Side-chain edits in a minibinder directed at an ester cyclase

A tyrosine on a helix of the target, an ester cyclase from the Terrabacteria group, offers a binder both an aromatic face to pack against and a hydroxyl to hydrogen bond with. This note follows a 74-residue minibinder through edits on and around that surface. All structures and binding outcomes described here are computed by prediction, not measured.

Target sequence: MSEDEATNKATERRFVEEIWNKGNFAVAKELVTPEYLDHDAMTSGVGPDGVRQEVSVFRNAFPDLRFAIDDMVAEGDKVVTRLTASGTHEGDLPGIPATGKRVTISGIVISRYKSGKAAEAWFKFDFLGLYRQLGAIPARRGAPDDQTR

Starting binder sequence: SEEEEIFKENPEAYEEFKEAMKEIGDLYGEDVDDDEIKLAFLKFVKKNKNSKFSQLAMIDFLVKFFAEREKKRQ

Predicted structure:
């Protein structure tokens, strides 16, 4: 593993721990480029302010939000992280009032690095599973004989 | 046209949206035809112009889409 790859992995660990797990947005400018773009973000901001905007949505909805790093690999300018996210739905997730339900979902993030800072990212998480765990998807609507076939 | 350009510029996003529409539609017991899926995708893109095509935004849109369909059937 190259020195740059090791540095990028360390920065990605710090991003998960300080920003997502602790809400320490003061360090965002040390971790991401001014033009940082999370391609899969729900919000439209870029750079450190974009990070604050996006992370705040989830931390407001899940004040105890916790990401566990299950695996991390780096090659070239990319770091790939396998994550488990958990939390208790105690705030408004836009469109869904707090349910009080505890949720756990997994996902993968790919981050591209430039000069030791994250420049862009892509992620896929089990958000359909999230909505199911929150009870936000109603029970299947059936015909009167649906159960007795 | 602007609509044709949206589909040409976002082929992977449209296919992901179409798959999610069918999967969530199955959970609601609804079958949505391709023309309606296309119209819904255009609405999704318009509503999320500054928010990028995110998986969470797509699922949220689709859950609300099916909730509205159920309401209008009353």
């Amino acid at each position: 593993m190259s020195e740059d790859e090791a540095t990028n992995k360390a920065t990605e660990r710090r991003f998960v721990e300080e920003i997502w797990n602790k809400g320490n947005f003061a360090v965002a400018k040390e971790l991401v480029t001014p033009e940082y773009l999370d391609h899969d973000a729900m919000t439209s901001g870029v750079g450190p302010d974009g990070v604050r905007q996006e992370v705040s949505v989830f931390r407001n909805a899940f004040p105890d939000l916790r990401f566990a790093i299950d695996d991390m690999v780096a090659e070239g300018d990319k770091v790939v992280t396998r994550l488990t996210a958990s939390g208790t739905h105690e705030g408004d997730l836009p469109g869904i009032p707090a349910t009080g339900k505890r949720v756990t979902i997994s996902g993968i993030v790919i981050s591209r690095y430039k000069s030791g800072k994250a420049a862009e990212a892509w992620f896929k998480f089990d958000f359909l599973g999230l909505y199911r765990q929150l009870g936000a998807i109603p029970a299947r609507r059936g015909a009167p004989d649906d159960q007795t076939r | 046209s602007e609509e044709e350009e949206i589909f040409k510029e976002n082929p992977e996003a449209y296919e992901e949206f179409k798959e999610a529409m069918k999967e969530i539609g199955d959970l609601y017991g609804e079958d949505v035809d391709d023309d309606e899926i296309k119209l819904a995708f255009l609405k999704f893109v318009k509503k999320n112009k500054n928010s990028k095509f995110s998986q969470l935004a797509m699922i949220d849109f689709l859950v609300k889409f099916f909730a509205e369909r159920e309401k209008k059937r009353q």

In the starting model, binder helix 4 covers this tyrosine, target Y131. Binder L56 packs against target M42, F58, F127 and Y131, I59 against F127, L128 and Y131, and V63 against Y131, while D60 hydrogen bonds to it. Binder Q55 rests on target F127 and hydrogen bonds to the F125 backbone. From binder helix 2, E16 forms a salt bridge with target K124, E23 and I24 touch L128, L27 and Y28 touch I137, and Y28 also meets P138.

Each variant is made from, and compared with, the reference, meaning the best design up to that point. Edited positions always belong to the binder.

Variant 1. With Q55M and D60K assessed together, the binder is predicted to underperform the reference by a wide margin. No reliable bound arrangement emerges. Methionine cannot make the hydrogen bond from Q55 to the target F125 backbone, and lysine replaces the short acid at target Y131 with a long cation. Either change in helix 4 could be responsible.

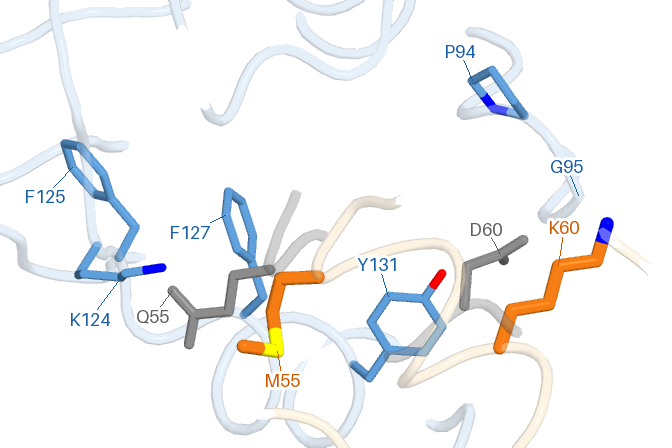
D60K and Q55M near target K124, F125, F127 and Y131, with old side chains in gray, new ones in orange and target residues in blue. The close-ups each come from a single predicted structure, whose polar contacts are dashed; the description keeps to bonds found in a majority of the models.

Variant 2. The binder is altered by Q55V and D60F, and its predicted grip on the target is greatly loosened. Its placement becomes uncertain. Neither new side chain can hydrogen bond to target F125 or Y131, and a phenyl ring may be too bulky for position 60. The starting design remains the reference.

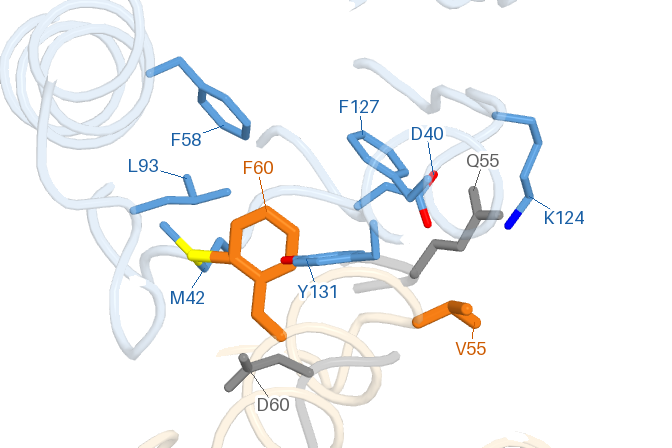
D60F and Q55V near target M42, F58, F127 and Y131.

Variant 3. The effect of E16Q and N50D is to leave predicted binding about as it was. Binder position 16 loses its salt bridge with target K124, loop position 50 has no stable contact before or after, and binder K52 gains a hydrogen bond to the target D38 backbone. The salt bridge seems dispensable, unless the new bond offsets it. Neither edit is kept.

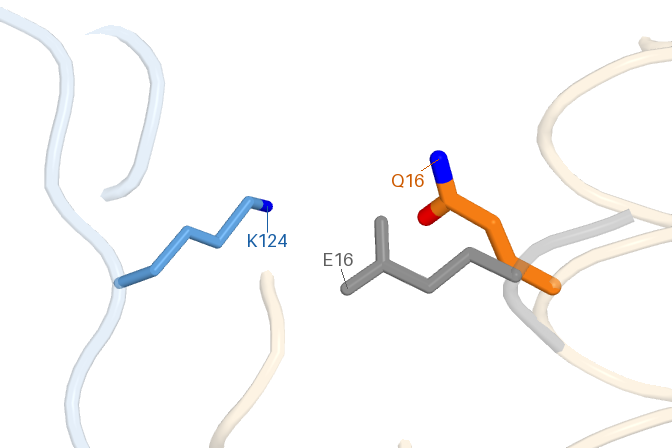
E16Q beside target K124.

Variant 4. The E23Q, N50I variant is expected to lose much of its affinity for the target. It cannot be positioned with confidence. Glutamine preserves the size of E23, which lay against target L128, while removing its charge. Isoleucine puts a branched hydrocarbon at a polar loop position away from the contacts, possibly disturbing the loop itself. The former contacts do not explain so large a loss.

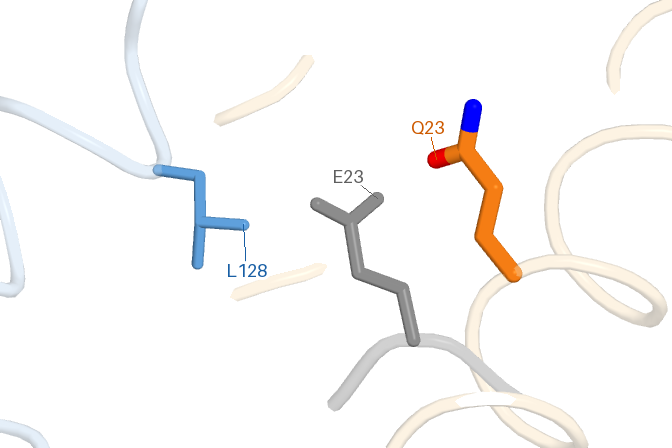
E23Q beside target L128, with the variant laid onto the earlier design's pose.

Variant 5. The complex between the target and the L27I, L56A, I59V, E70R variant is predicted to be far less tight than that of the reference. No dependable binding mode is found. Binder L27 touched target I137, I59 touched F127, L128 and Y131, and E70 had no lasting contact. Alanine at 56 removes most of a leucine that spanned target M42, F58, F127 and Y131, making it a plausible but unproven cause.

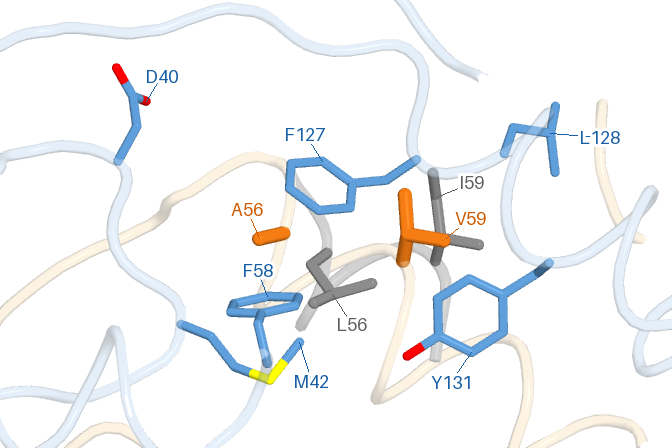
L56A and I59V near target M42, F58, F127, L128 and Y131.

Variant 6. With E16V and Q55Y, the binder is predicted to grip the target less well. The model does not settle on a bound position. Valine cannot pair with target K124, although variant 3 tolerated the loss of that pair. Suspicion therefore leans toward the large ring replacing Q55 beside target F125 and F127.

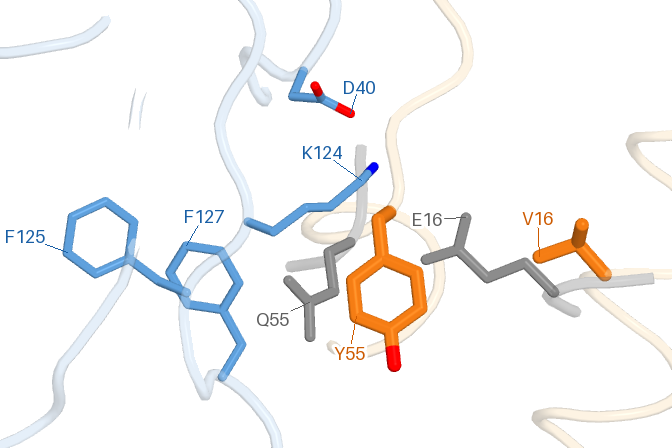
Q55Y and E16V near target K124, F125 and F127.

Variant 7. With N50L and D60V assessed together, the binder falls far short of the reference in the prediction. Its docking is again unresolved. Valine gives up the hydrogen bond to target Y131 and, being branched next to the backbone, suits a helix relatively poorly. Leucine makes the non-contacting loop position 50 hydrophobic, as isoleucine did in variant 4, so either edit may be at fault.

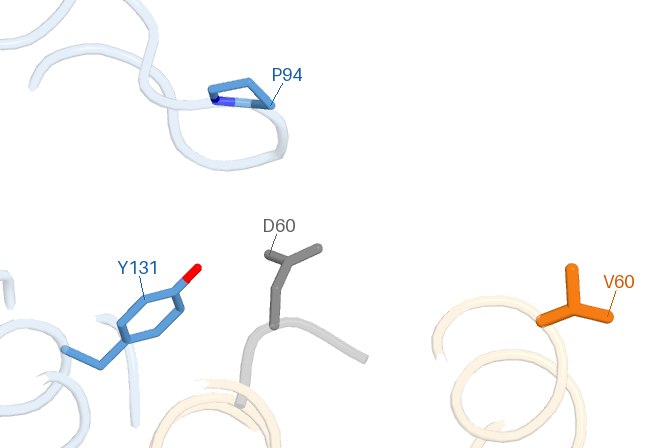
D60V near target P94 and Y131, with the variant laid onto the earlier design's pose.

Variant 8. The binder is altered by E16D, E23V, N50R and Q55F, and its modelled grip is much weakened. No trustworthy complex results. The edits shorten the acid that reached target K124, change the side chain lying on L128, enlarge loop position 50 and remove the amide that bonded to the F125 backbone. Their effects cannot be separated, and the starting design still stands.

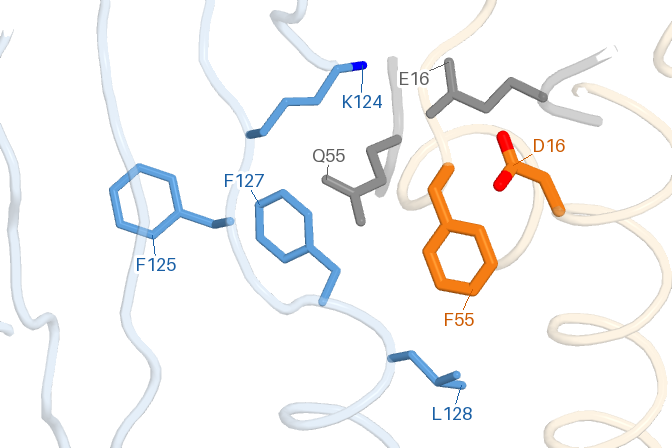
Q55F and E16D near target K124, F125, F127 and L128.

Variant 9. What E23Q and Y28F do is strengthen predicted binding. Binder F28 keeps the tyrosine's packing on target I137 and P138, a nonpolar patch with little apparent need for a hydroxyl, and its backbone hydrogen bonds to R140. Q23 leaves target L128. Elsewhere, binder K52 and K64 bond to the backbones of target D38 and P94, V63 reaches A136, and Q55 loses its contacts. The presence of E23Q here suggests that N50I was the liability in variant 4. This design becomes the reference.

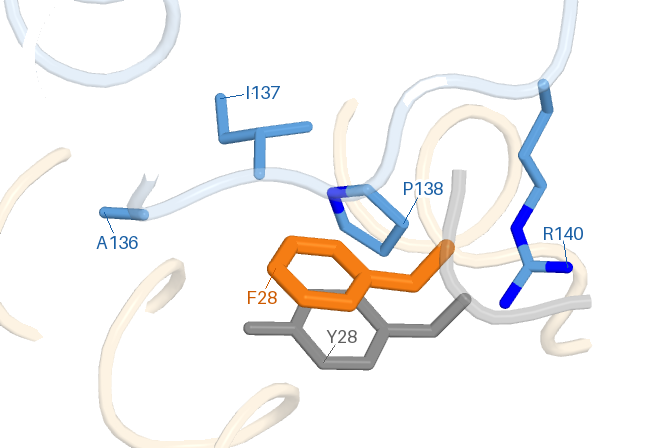
Y28F near target A136, I137, P138 and R140.

Variant 10. The D26S, L27S variant is expected to gain affinity for the target. Binder L27 packed on target L128 and I137, whereas S27 hydrogen bonds to R132. A small hydroxyl group may suit this spot because an arginine borders the hydrophobic surface. Position 26 has no stable contact in either form. Binder E16 regains target K124, and Q55 regains F125 and F127. Both edits are carried forward.

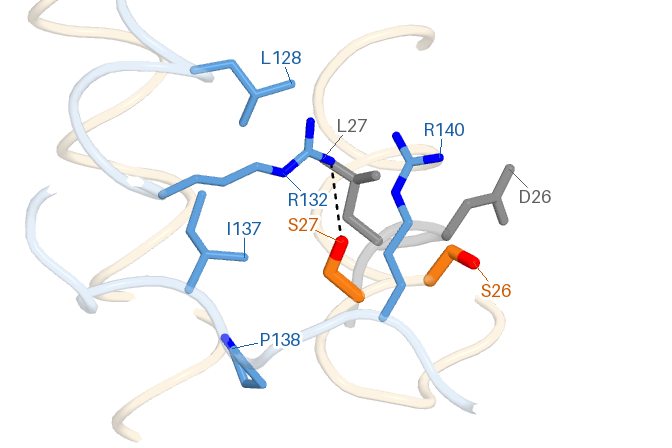
L27S and D26S near target L128, R132, I137 and P138.

Variant 11. The complex between the target and the I59V, V63S variant is predicted to be tighter than that of the reference. Binder V59 retains target F127 and Y131 but, in this model, not L128. S63 still packs on Y131 and I137, and trades packing on A136 for a hydrogen bond to its backbone. Binder I24 picks up target I137. Smaller side chains may let helix 4 sit more snugly, and I59V alone seems unlikely to explain variant 5. Both edits are kept.

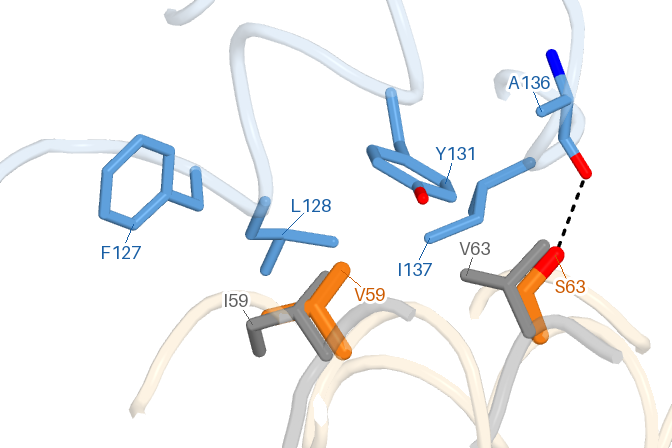
I59V and V63S near target F127, L128, Y131, A136 and I137.

Variant 12. With E16F and D60A, the binder is predicted to grip the target better. Binder F16 loses the salt bridge to target K124 and finds no steady replacement. A60 gives up the hydrogen bond to Y131 but packs on both Y131 and P94. That bond is thus dispensable here, and lysine, phenylalanine and valine may simply have fitted less well than a small, helix-friendly alanine. Binder S27 adds target P138, Q55 touches K124 and releases the F125 backbone, and S63 loses Y131 and A136. This is the new reference.

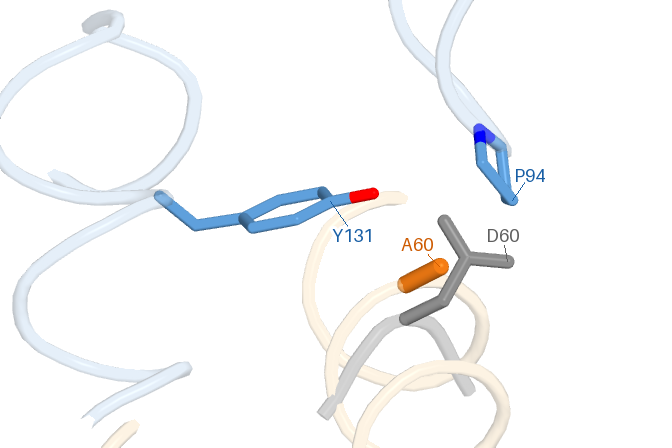
D60A near target P94 and Y131.

Variant 13. With I24K and S63V assessed together, the binder is predicted to underperform the reference severely. No convincing placement remains. Binder I24 packed on target L128 and I137, and S63 on I137. Since earlier references accommodated valine at 63, the likelier cause is a charged lysine pressed against hydrophobic side chains.

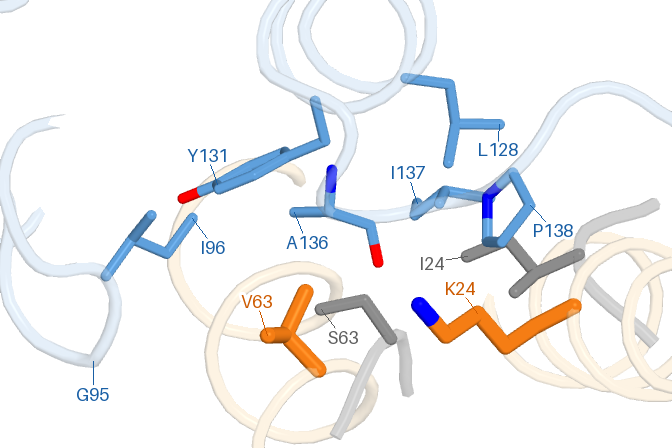
S63V and I24K near target L128, Y131, A136 and I137.

Variant 14. The binder is altered by S27L, S51A, S54D and V59I, and its predicted grip is loosened sharply. Binder L27 packs on target R132 and I137 but cannot make the serine's hydrogen bond to R132. In the binder loop, A51 loses a faint contact with target M42, and D54 only grazes D40, A41 and M42, whereas S54 packed on M42. Repulsion between binder D54 and target D40 may contribute. I59 meets the same residues as V59, and Q23, which had returned to target L128, leaves it. The edits are discarded.

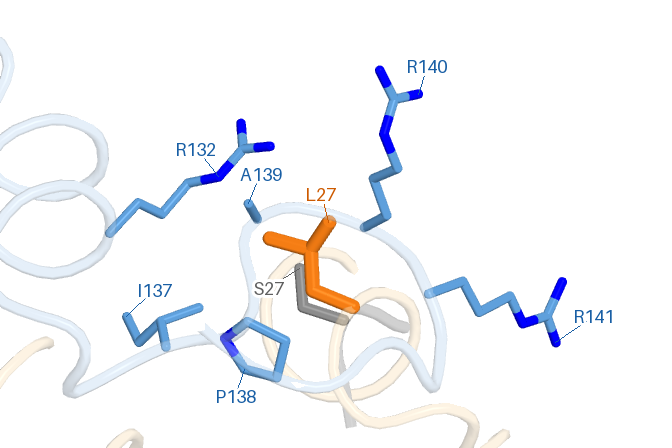
S27L near target R132, I137 and P138.

Variant 15. The effect of F28Y, K52W, S54M and L56F is a steep reduction in predicted binding. The binder has no well-defined position on the target. Tyrosine at 28, beside target I137 and P138, was accommodated at the start, and K52 only brushed target L37. Crowding is a reasonable inference, since both S54 on target M42 and L56 among M42, F58, F127 and Y131 are enlarged. The reference is unchanged.

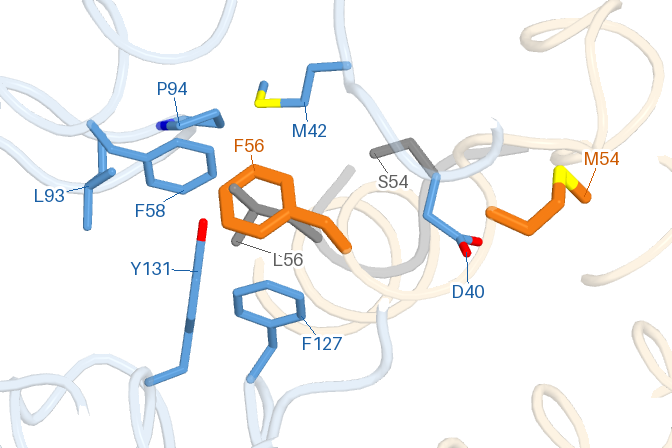
L56F and S54M near target M42, F58, F127 and Y131.

Variant 16. The A20L, Q23M, V59T, A60K variant is expected to lose affinity heavily. Its bound arrangement is indeterminate. Binder A20 had no stable contact, and Q23 lay on target L128. Threonine at 59 brings a hydroxyl to the largely nonpolar surface of target F127, L128 and Y131, while lysine at 60 may overfill the space by P94 and Y131. No single edit can be blamed, and none is kept.

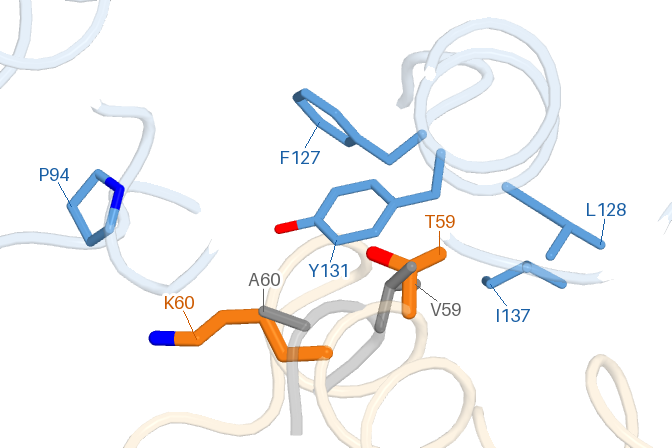
V59T and A60K near target P94, F127, L128 and Y131.

Variant 17. The complex between the target and the N10H, Y14F, K52P, A57N variant is predicted to be tighter than that of the reference. Binder positions 10 and 14 stay off the interface, and P52 drops the marginal contact with target L37. Where A57 had no steady partner, N57 packs on target M42 and hydrogen bonds to its backbone. Binder S51 now packs on M42 too, and bonds to the M42 and T43 backbones. Proline may stiffen the binder loop in a helpful shape, though credit belongs to the set. All four edits are kept.

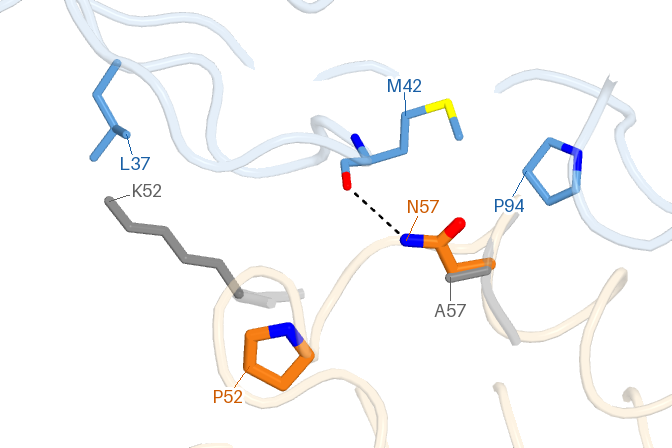
K52P and A57N near target L37, M42 and P94.

Variant 17 is the best design overall, with a confidently modelled interface and far better predicted binding than the start. It carries N10H, Y14F, E16F, E23Q, D26S, L27S, Y28F, K52P, A57N, I59V, D60A and V63S.

Final binder sequence: SEEEEIFKEHPEAFEFFKEAMKQIGSSFGEDVDDDEIKLAFLKFVKKNKNSPFSQLNMVAFLSKFFAEREKKRQ

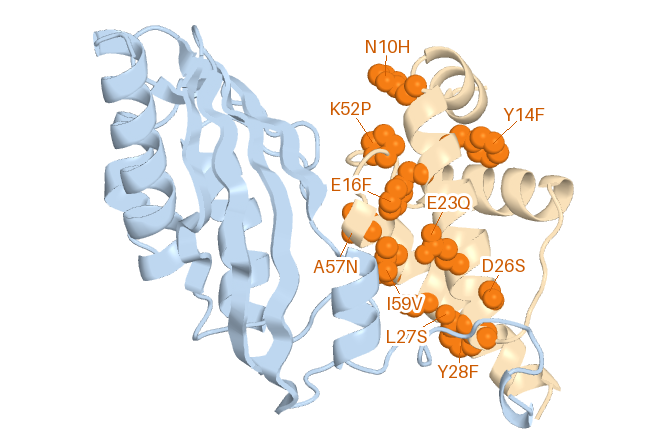
The whole final complex, with the target in pale blue, the binder in pale orange and side chains that differ from the start as orange spheres.

The predictions favor a hydrophobic centre of modest side chains, with the caveat that no edit was tested alone. On binder helix 4, they favor leucine at 56 against target M42, F58, P94, F127 and Y131, valine at 59 against F127, L128 and Y131, alanine at 60 by P94 and Y131, and serine at 63 by I137. On helix 2, they favor isoleucine at 24 on target L128 and I137, and phenylalanine at 28 on I137 and P138.

Around this centre, the predictions favor neutral polar side chains. Binder S27 hydrogen bonds to target R132, S51 and N57 engage the backbone of the M42 loop, S54 rests on M42, and Q23 and Q55 lie against L128 and K124. Neither the salt bridge to target K124 nor the hydrogen bond to Y131 appears necessary. Changes to avoid, because they occur only in variants predicted to bind worse, include lysine at binder position 24, large or hydrophobic residues at 50, aspartate or methionine at 54, hydrophobic or aromatic replacements at 55, shrinking or enlarging L56, threonine at 59, and lysine, phenylalanine or valine at 60.